Target, the response regulator receiver protein from Thermaceae: MVDATSPPILVVSPSPTLKAQLELLVEELGLRWVSFSQAQEGLEFLKEHTPAAIILDEGLNPDAFAIAGRLKMIKRLRDVPLVLLVSEQNERTTITAEVSRVDHLLPKPIDRRRLKSLLRSLAHPRSENPLVD

Starting minibinder: MSFEELRNNPENYLDSRVADVIFSEFLKVMEAEALIKRAESGKMSAKKAIKEMEELLEEMKGLSKDSRQMVKDFLKYLEELEEEEEEEQ

A model of the two together, with the target as the first chain:
Amino acid sequence: MVDATSPPILVVSPSPTLKAQLELLVEELGLRWVSFSQAQEGLEFLKEHTPAAIILDEGLNPDAFAIAGRLKMIKRLRDVPLVLLVSEQNERTTITAEVSRVDHLLPKPIDRRRLKSLLRSLAHPRSENPLVD
Amino acid sequence: MSFEELRNNPENYLDSRVADVIFSEFLKVMEAEALIKRAESGKMSAKKAIKEMEELLEEMKGLSKDSRQMVKDFLKYLEELEEEEEEEQ
Repeated sequence: MVDATSPPILVVSPSPTLKAQLELLVEELGLRWVSFSQAQEGLEFLKEHTPAAIILDEGLNPDAFAIAGRLKMIKRLRDVPLVLLVSEQNERTTITAEVSRVDHLLPKPIDRRRLKSLLRSLAHPRSENPLVD
Repeated sequence: MSFEELRNNPENYLDSRVADVIFSEFLKVMEAEALIKRAESGKMSAKKAIKEMEELLEEMKGLSKDSRQMVKDFLKYLEELEEEEEEEQ
């Protein structure tokens, strides 16, 4: 399932534990990943690459929602699915996600089944489980 | 760098921390507008929208006077809307 030429899932989080969990989950789906601890590293990657999807941690500095909104202004990146992971999913974070054009707002701690299902659908949008695990 | 420069040339500033700060301030104003829309549509009571707007304004401490004044004007509008809702009850 891993295709060395397929674009990777980009993961950006200052949490080593969260990054490890996401890397493992992406690998379980047979997908490639690239991960960074700092927002700047992820943004530098995005200057040269278009990932299959983007996963951002709310804990990023200076502002993960602002990063998301800025990425949605770039034509090349606008249609790349963007997932933002938040500590609390409430009315304020819902409003902020709407104005930032975040595609998927998900709470921490990560529900592995929900996130795997989402990433599978993002990586294979025209496929309804062509491979049986 | 101005917001208009960021808006017109977003990829040129992708690795700029200044751009993130500028956009973050813009998002605060957009959140304030969203609170107005929710109050006007009835999805949120005027009283709750006022509370959220006051919290938003506190988060904007240290941001530009123009951005903060826009949100203060929104707060005043919500206070007028709350008075209308109370009179209708």

All structures and binding effects described here were computed, not measured.

## Trial 1: D15L

The binder's loop residue Asp15 formed a salt bridge with the target's Lys47 and a backbone hydrogen bond to its Gln40. With D15L, predicted affinity fell sharply, and the starting sequence remained the working design. The variant could not be placed reliably, perhaps because leucine has no charge to pair with the lysine.

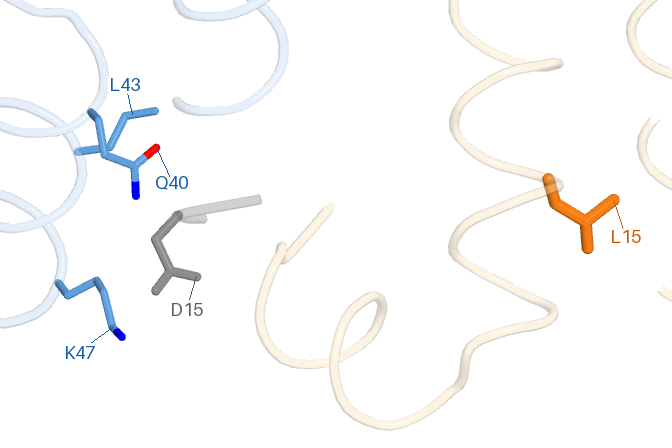
D15L overlaid on the earlier pose near Gln40, Leu43 and Lys47, with the old side chain gray, the new one orange and target residues blue. The close-ups each come from a single predicted structure, whose polar contacts are dashed; the text counts only contacts that most of the models share.

## Trial 2: R38W

Arg38, in the binder's second helix, paired with the target's Glu91 and Glu98 and lay against Ile95. R38W left computed binding about the same and was not adopted. Tryptophan packed against target Thr94 and Ile95 and hydrogen-bonded to Glu98, plausibly offsetting the lost salt bridges.

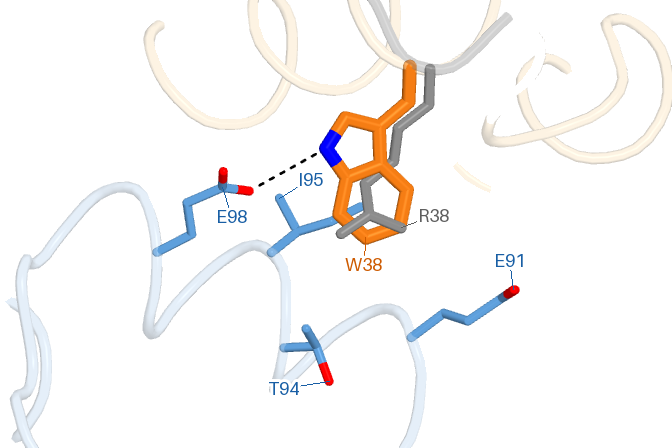
R38W beside the target's Glu91, Thr94, Ile95 and Glu98.

## Trial 3: F23A

Phe23, in the same binder helix, rested on the target's Ala66, Gly69, Arg70 and Met73. The F23A variant was expected to be a far weaker binder and was discarded. No dependable complex emerged. Small residues such as alanine and glycine leave room on a helix surface for a ring, and a methyl group probably could not fill it.

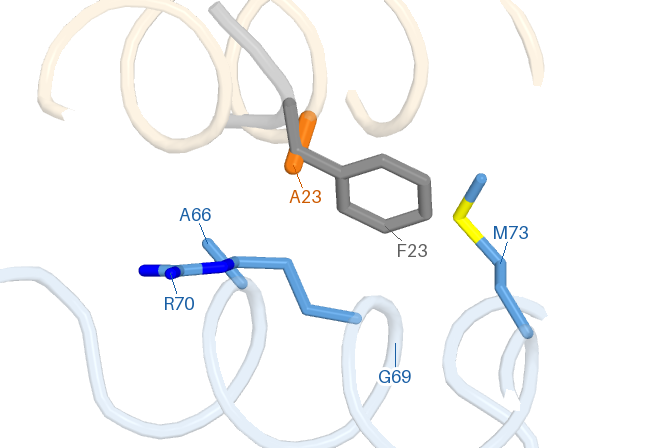
F23A facing the target's Ala66, Gly69, Arg70 and Met73.

## Trial 4: S24K

The binder's Ser24, also in helix 2, hydrogen-bonded to the target's Asp63. Predicted affinity was essentially unchanged by S24K, so serine stayed. Lysine found no lasting partner, although binder Leu27 gained contact with target Ser100. The hydrogen bond appeared dispensable.

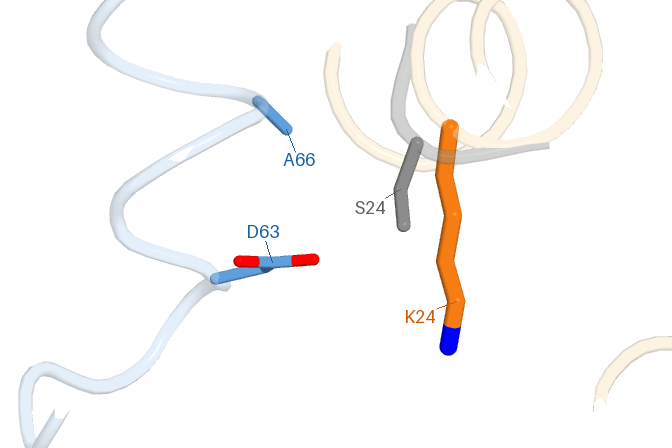
S24K near the target's Asp63 and Ala66.

## Trial 5: S16Q+E59L

The binder's loop residue Ser16 grazed the target's Arg70, while Glu59 in helix 3 formed a salt bridge with target Arg92. Computed binding dropped steeply with S16Q+E59L, and the pair was rejected. The binding mode became uncertain. Either the lost charge pair or a crowded loop could have been responsible.

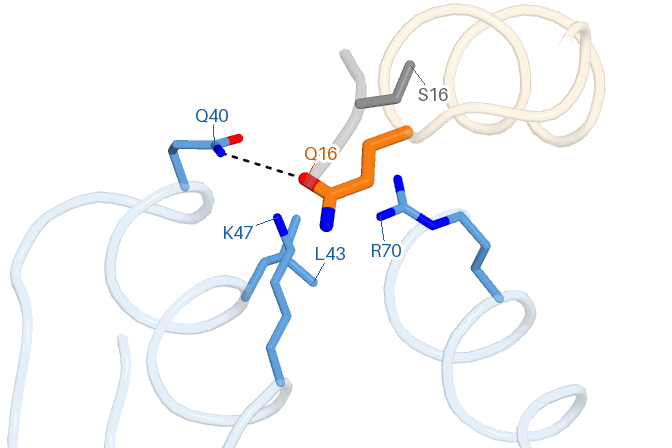
S16Q with the target's Gln40, Leu43, Lys47 and Arg70.

## Trial 6: Y13W

Tyr13, in the binder's loop, made a backbone hydrogen bond to the target's Arg70. Y13W was expected to reduce affinity greatly and was not kept. No trustworthy pose was found. Tryptophan has the same backbone, so the contacts did not explain the loss, though its larger ring may have reshaped the loop.

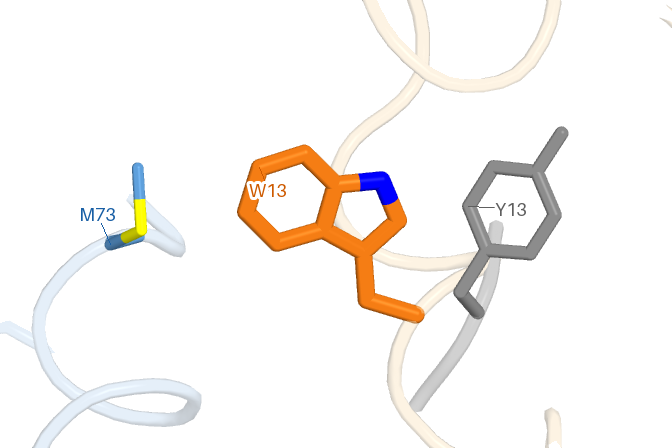
Y13W near the target's Met73.

## Trial 7: E11R+A34L

The binder's loop residue Glu11 touched the target's Ile74 and paired with Arg76, while Ala34 in helix 2 only brushed target Ile95 and Val99. Predicted affinity fell heavily for E11R+A34L, which was set aside. The complex was no longer well defined. Arginine may have repelled Arg76, or leucine may have been too bulky for its gap.

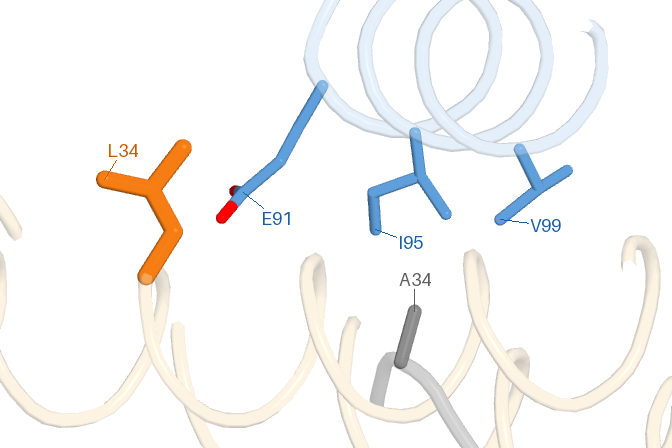
A34L overlaid on the earlier pose beside the target's Glu91, Ile95 and Val99.

## Trial 8: L6I+R7N

In the binder's first helix, Leu6 lightly touched the target's Arg70 and Met73, and Arg7 lay against Met73. L6I+R7N was expected to give a much weaker binder, and the working design stood. The variant had no reliable placement. Both replacements favor helices less than the originals and may have unsettled this segment.

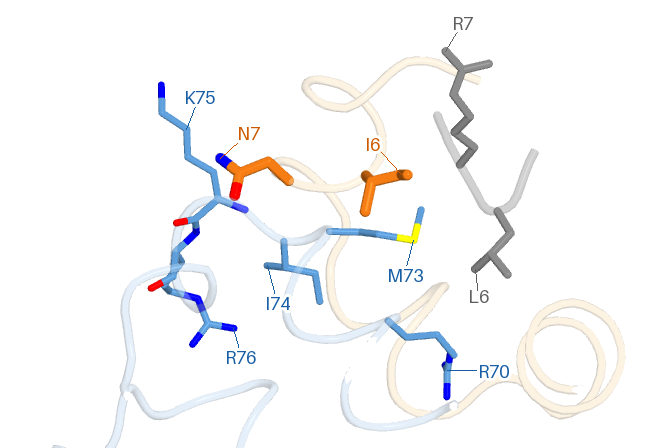
L6I+R7N overlaid on the earlier pose near the target's Arg70, Met73, Ile74, Lys75 and Arg76.

## Trial 9: M30V

Met30, in the binder's second helix, packed against the target's Val99. Computed binding went down markedly with M30V, so it was dropped. Valine still reached Val99, but binder Glu31 lost contact with target Ile95, binder Arg38 lost its bridge to target Glu91, and binder Glu52 came close to that like-charged residue. A short side chain branching next to the backbone may have shifted the helix.

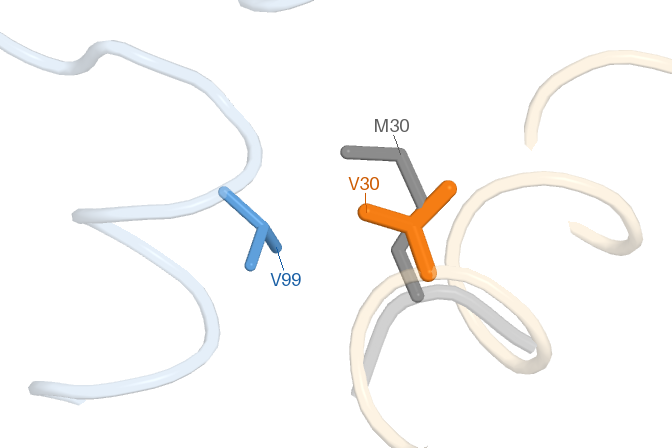
M30V against the target's Val99.

## Trial 10: E11Q

E11Q altered only the binder glutamate that touched the target's Ile74 and paired with Arg76. Predicted affinity fell a long way, and glutamate was retained. The pose became doubtful. Glutamine is almost the same size but neutral, which suggested that the negative charge mattered, consistent with the earlier arginine variant.

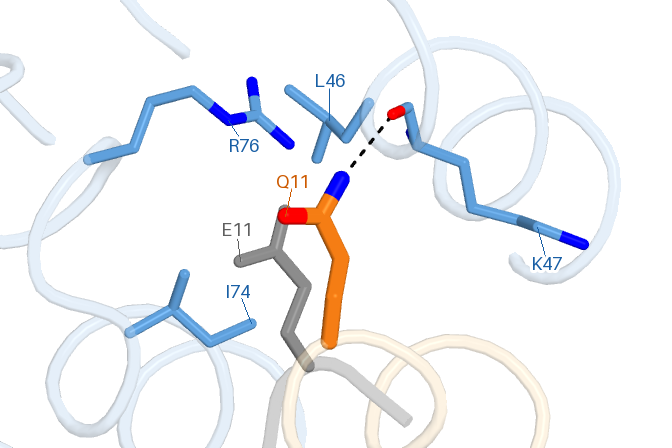
E11Q with the target's Leu46, Lys47, Ile74 and Arg76.

## Trial 11: P10R+E55N

The binder's loop residue Pro10 nestled against the target's Met73 and Ile74, while Glu55 in helix 3 scarcely reached target Arg92. P10R+E55N was expected to reduce affinity severely and went no further. No convincing complex formed. Losing proline's rigid, nonpolar ring was a plausible cause, but the mutations were not tested separately.

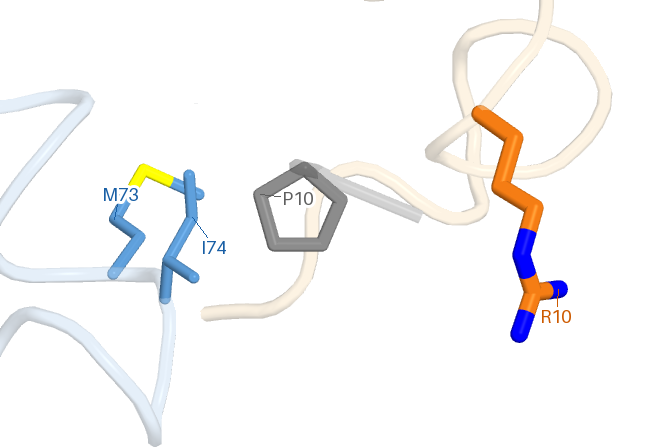
P10R overlaid on the earlier pose beside the target's Met73 and Ile74.

## Trial 12: M30E

M30E changed the binder methionine that lay against the target's Val99. Predicted affinity rose, and this variant became the working design. Glutamate kept the Val99 contact and gained no salt bridge, so the contacts did not explain the improvement. Like methionine and unlike valine, it is unbranched near the backbone and suits a helix, which may be why it fitted.

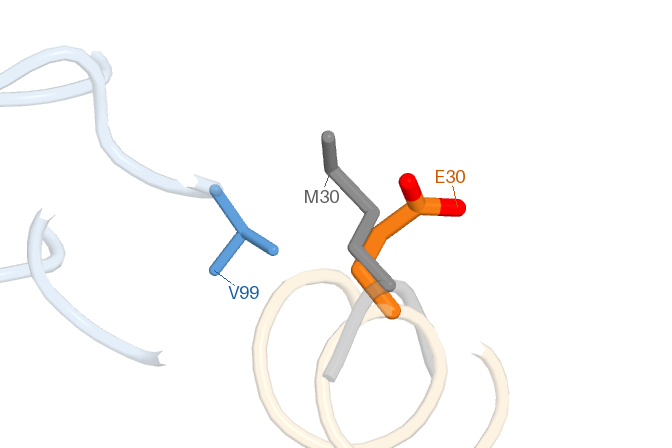
M30E against the target's Val99.

## Trial 13: L6F+K43Y

The binder's Leu6 now packed against the target's Met73, and its loop residue Lys43 just reached target Glu91. With L6F+K43Y, computed binding went down, and neither mutation was kept. Phenylalanine touched both Arg70 and Met73 of the target, while tyrosine stayed peripheral. Binder Leu14 gained contact with target Leu71, but binder Tyr13 lost its backbone bond to Arg70, possibly outweighing the added packing.

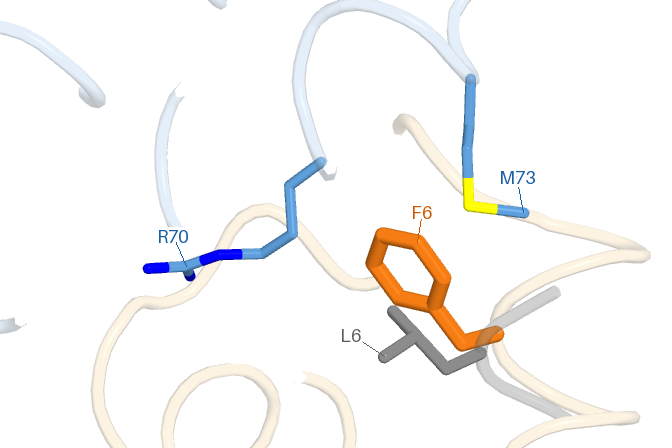
L6F beside the target's Arg70 and Met73.

## Trial 14: L14I+R38W

The binder's loop residue Leu14 sat among the target's Leu43, Leu46, Lys47 and Ile74, with its backbone bonded to Arg70. Binder Arg38 paired with target Glu91 and Glu98 and touched Ile95. L14I+R38W was expected to enhance affinity and became the working design.

Isoleucine exchanged target Leu43 for Leu71 and kept the other contacts, while tryptophan covered Glu91, Thr94 and Ile95. R38W alone had been neutral, hinting at a better fit for isoleucine in its hydrophobic patch, but that comparison predated M30E and L14I was never isolated.

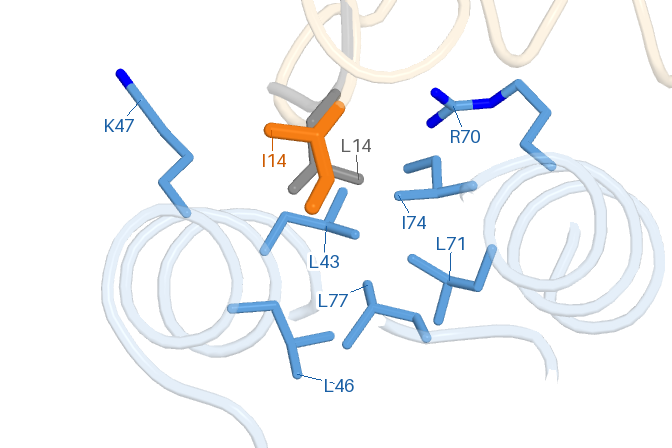
L14I among the target's Leu43, Leu46, Lys47, Arg70, Leu71, Ile74 and Leu77.

## Trial 15: I14W+A19Y

The binder's Ile14 lay against the target's Leu46, Lys47, Leu71 and Ile74 and bonded to Arg70 through its backbone. Ala19, in binder helix 2, also touched Arg70. Predicted affinity plunged with I14W+A19Y, which was rejected. The variant could not be positioned with any certainty, perhaps because one or both aromatic rings overfilled the available space.

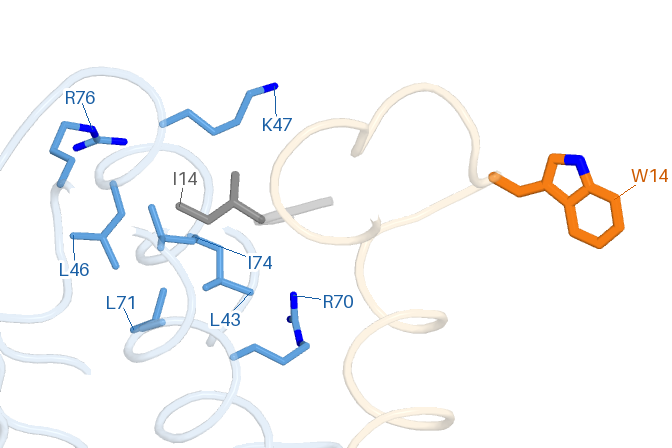
I14W overlaid on the earlier pose among the target's Leu43, Leu46, Lys47, Arg70, Leu71, Ile74 and Arg76.

## Trial 16: S16G+R17Q

Where the binder's loop met helix 2, Ser16 and Arg17 made glancing contact with the target's Arg70 and Gln40, respectively. The S16G+R17Q variant was expected to be a much weaker binder and was discarded. Glycine still grazed Arg70, but glutamine had no steady partner. Binder Leu6 and Ala19 lost their packing on the target, although binder Arg7 regained target Met73. A more flexible loop may have loosened the surrounding fit.

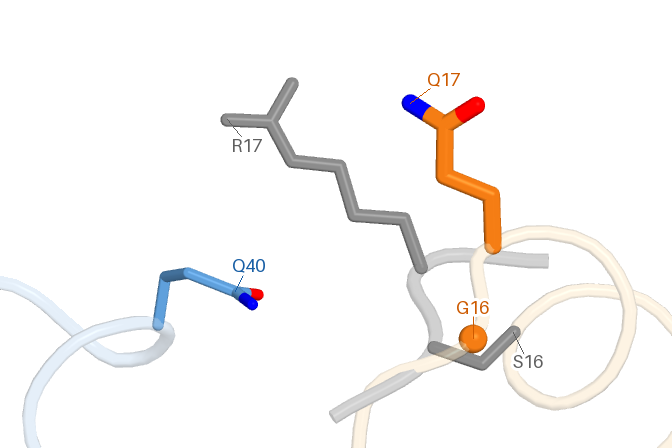
S16G+R17Q near the target's Gln40.

## Trial 17: L6M+E31Y

The binder's Leu6 touched the target's Arg70 and Met73. Glu31, in binder helix 2, paired with target Arg92, packed against Ile95 and Thr96, and hydrogen-bonded to the latter. Computed binding held roughly steady with L6M+E31Y, leaving the working design unchanged.

Methionine kept only Arg70, and tyrosine lay against Arg92 and Ile95. Binder Ser16 gained a backbone bond to Arg70, while binder Leu35 lost Ile95. Gains and losses apparently balanced.

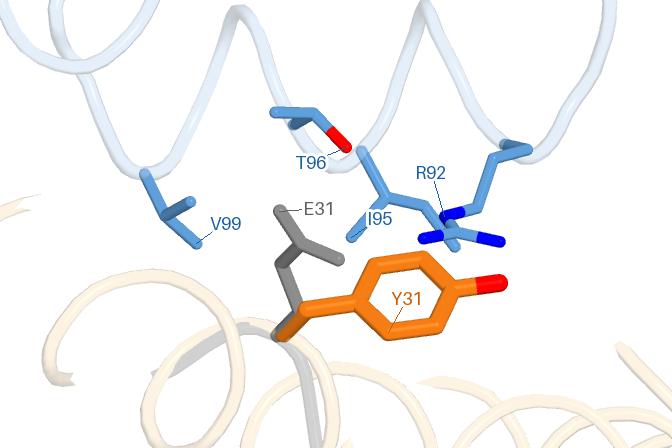
E31Y beside the target's Arg92, Ile95, Thr96 and Val99.

## Trial 18: D20H+E31I

Asp20, in the binder's second helix, touched the target's Pro62, hydrogen-bonded to the backbone of Asp63 and Ile67, and paired with Arg70. Binder Glu31 engaged target Arg92, Ile95 and Thr96. Predicted affinity rose with D20H+E31I, and both mutations were carried forward.

Histidine packed against target Pro62, Asp63 and Ala66, and isoleucine against Thr96. Binder Ala34 settled onto target Ile95, while binder Leu6 and Ala19 lost their packing. Burying charged groups costs hydration, so replacing them may have repaid the lost salt bridges, though neither mutation could be credited alone.

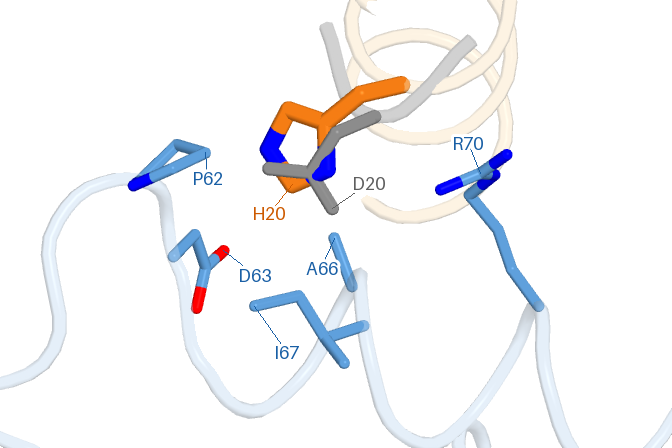
D20H with the target's Pro62, Asp63, Ala66, Ile67 and Arg70.

## The final design

The best design carried L14I+D20H+M30E+E31I+R38W and was expected to be a far stronger binder than the starting sequence.

Final sequence: MSFEELRNNPENYIDSRVAHVIFSEFLKVEIAEALIKWAESGKMSAKKAIKEMEELLEEMKGLSKDSRQMVKDFLKYLEELEEEEEEEQ

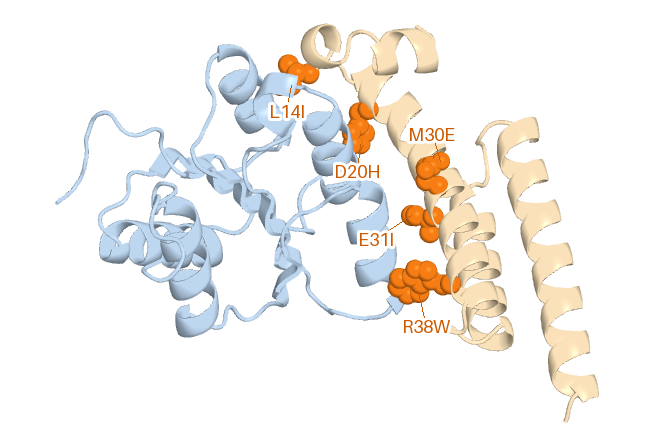
The final complex, with the target pale blue, the binder pale orange and the mutated side chains as orange spheres.

The predictions favored a conserved binder loop, with acidic Glu11 and Asp15 facing the target's Arg76 and Lys47, and Tyr13 bonding through its backbone to Arg70. The best design kept Pro10 against target Met73 and Ile74 and placed a medium-sized aliphatic residue, Ile14, near Leu46 and Leu71.

Along binder helix 2, they favored the Phe23 ring over target Ala66 and Gly69, and glutamate at position 30 against Val99. His20, Ile31 and Trp38, each adopted as part of a pair, supplied packing in place of salt bridges, while binder Leu27, Ala34 and Leu35 helped cover target Val99 and Ile95.

The changes to avoid, by these predictions, were removing the charge at binder position 11 or 15, shrinking Phe23, enlarging Tyr13 and placing valine at 30. Paired mutations also argued, less directly, against bulky rings at 14 and 19 and against disturbing the first helix or the turn at 16 and 17.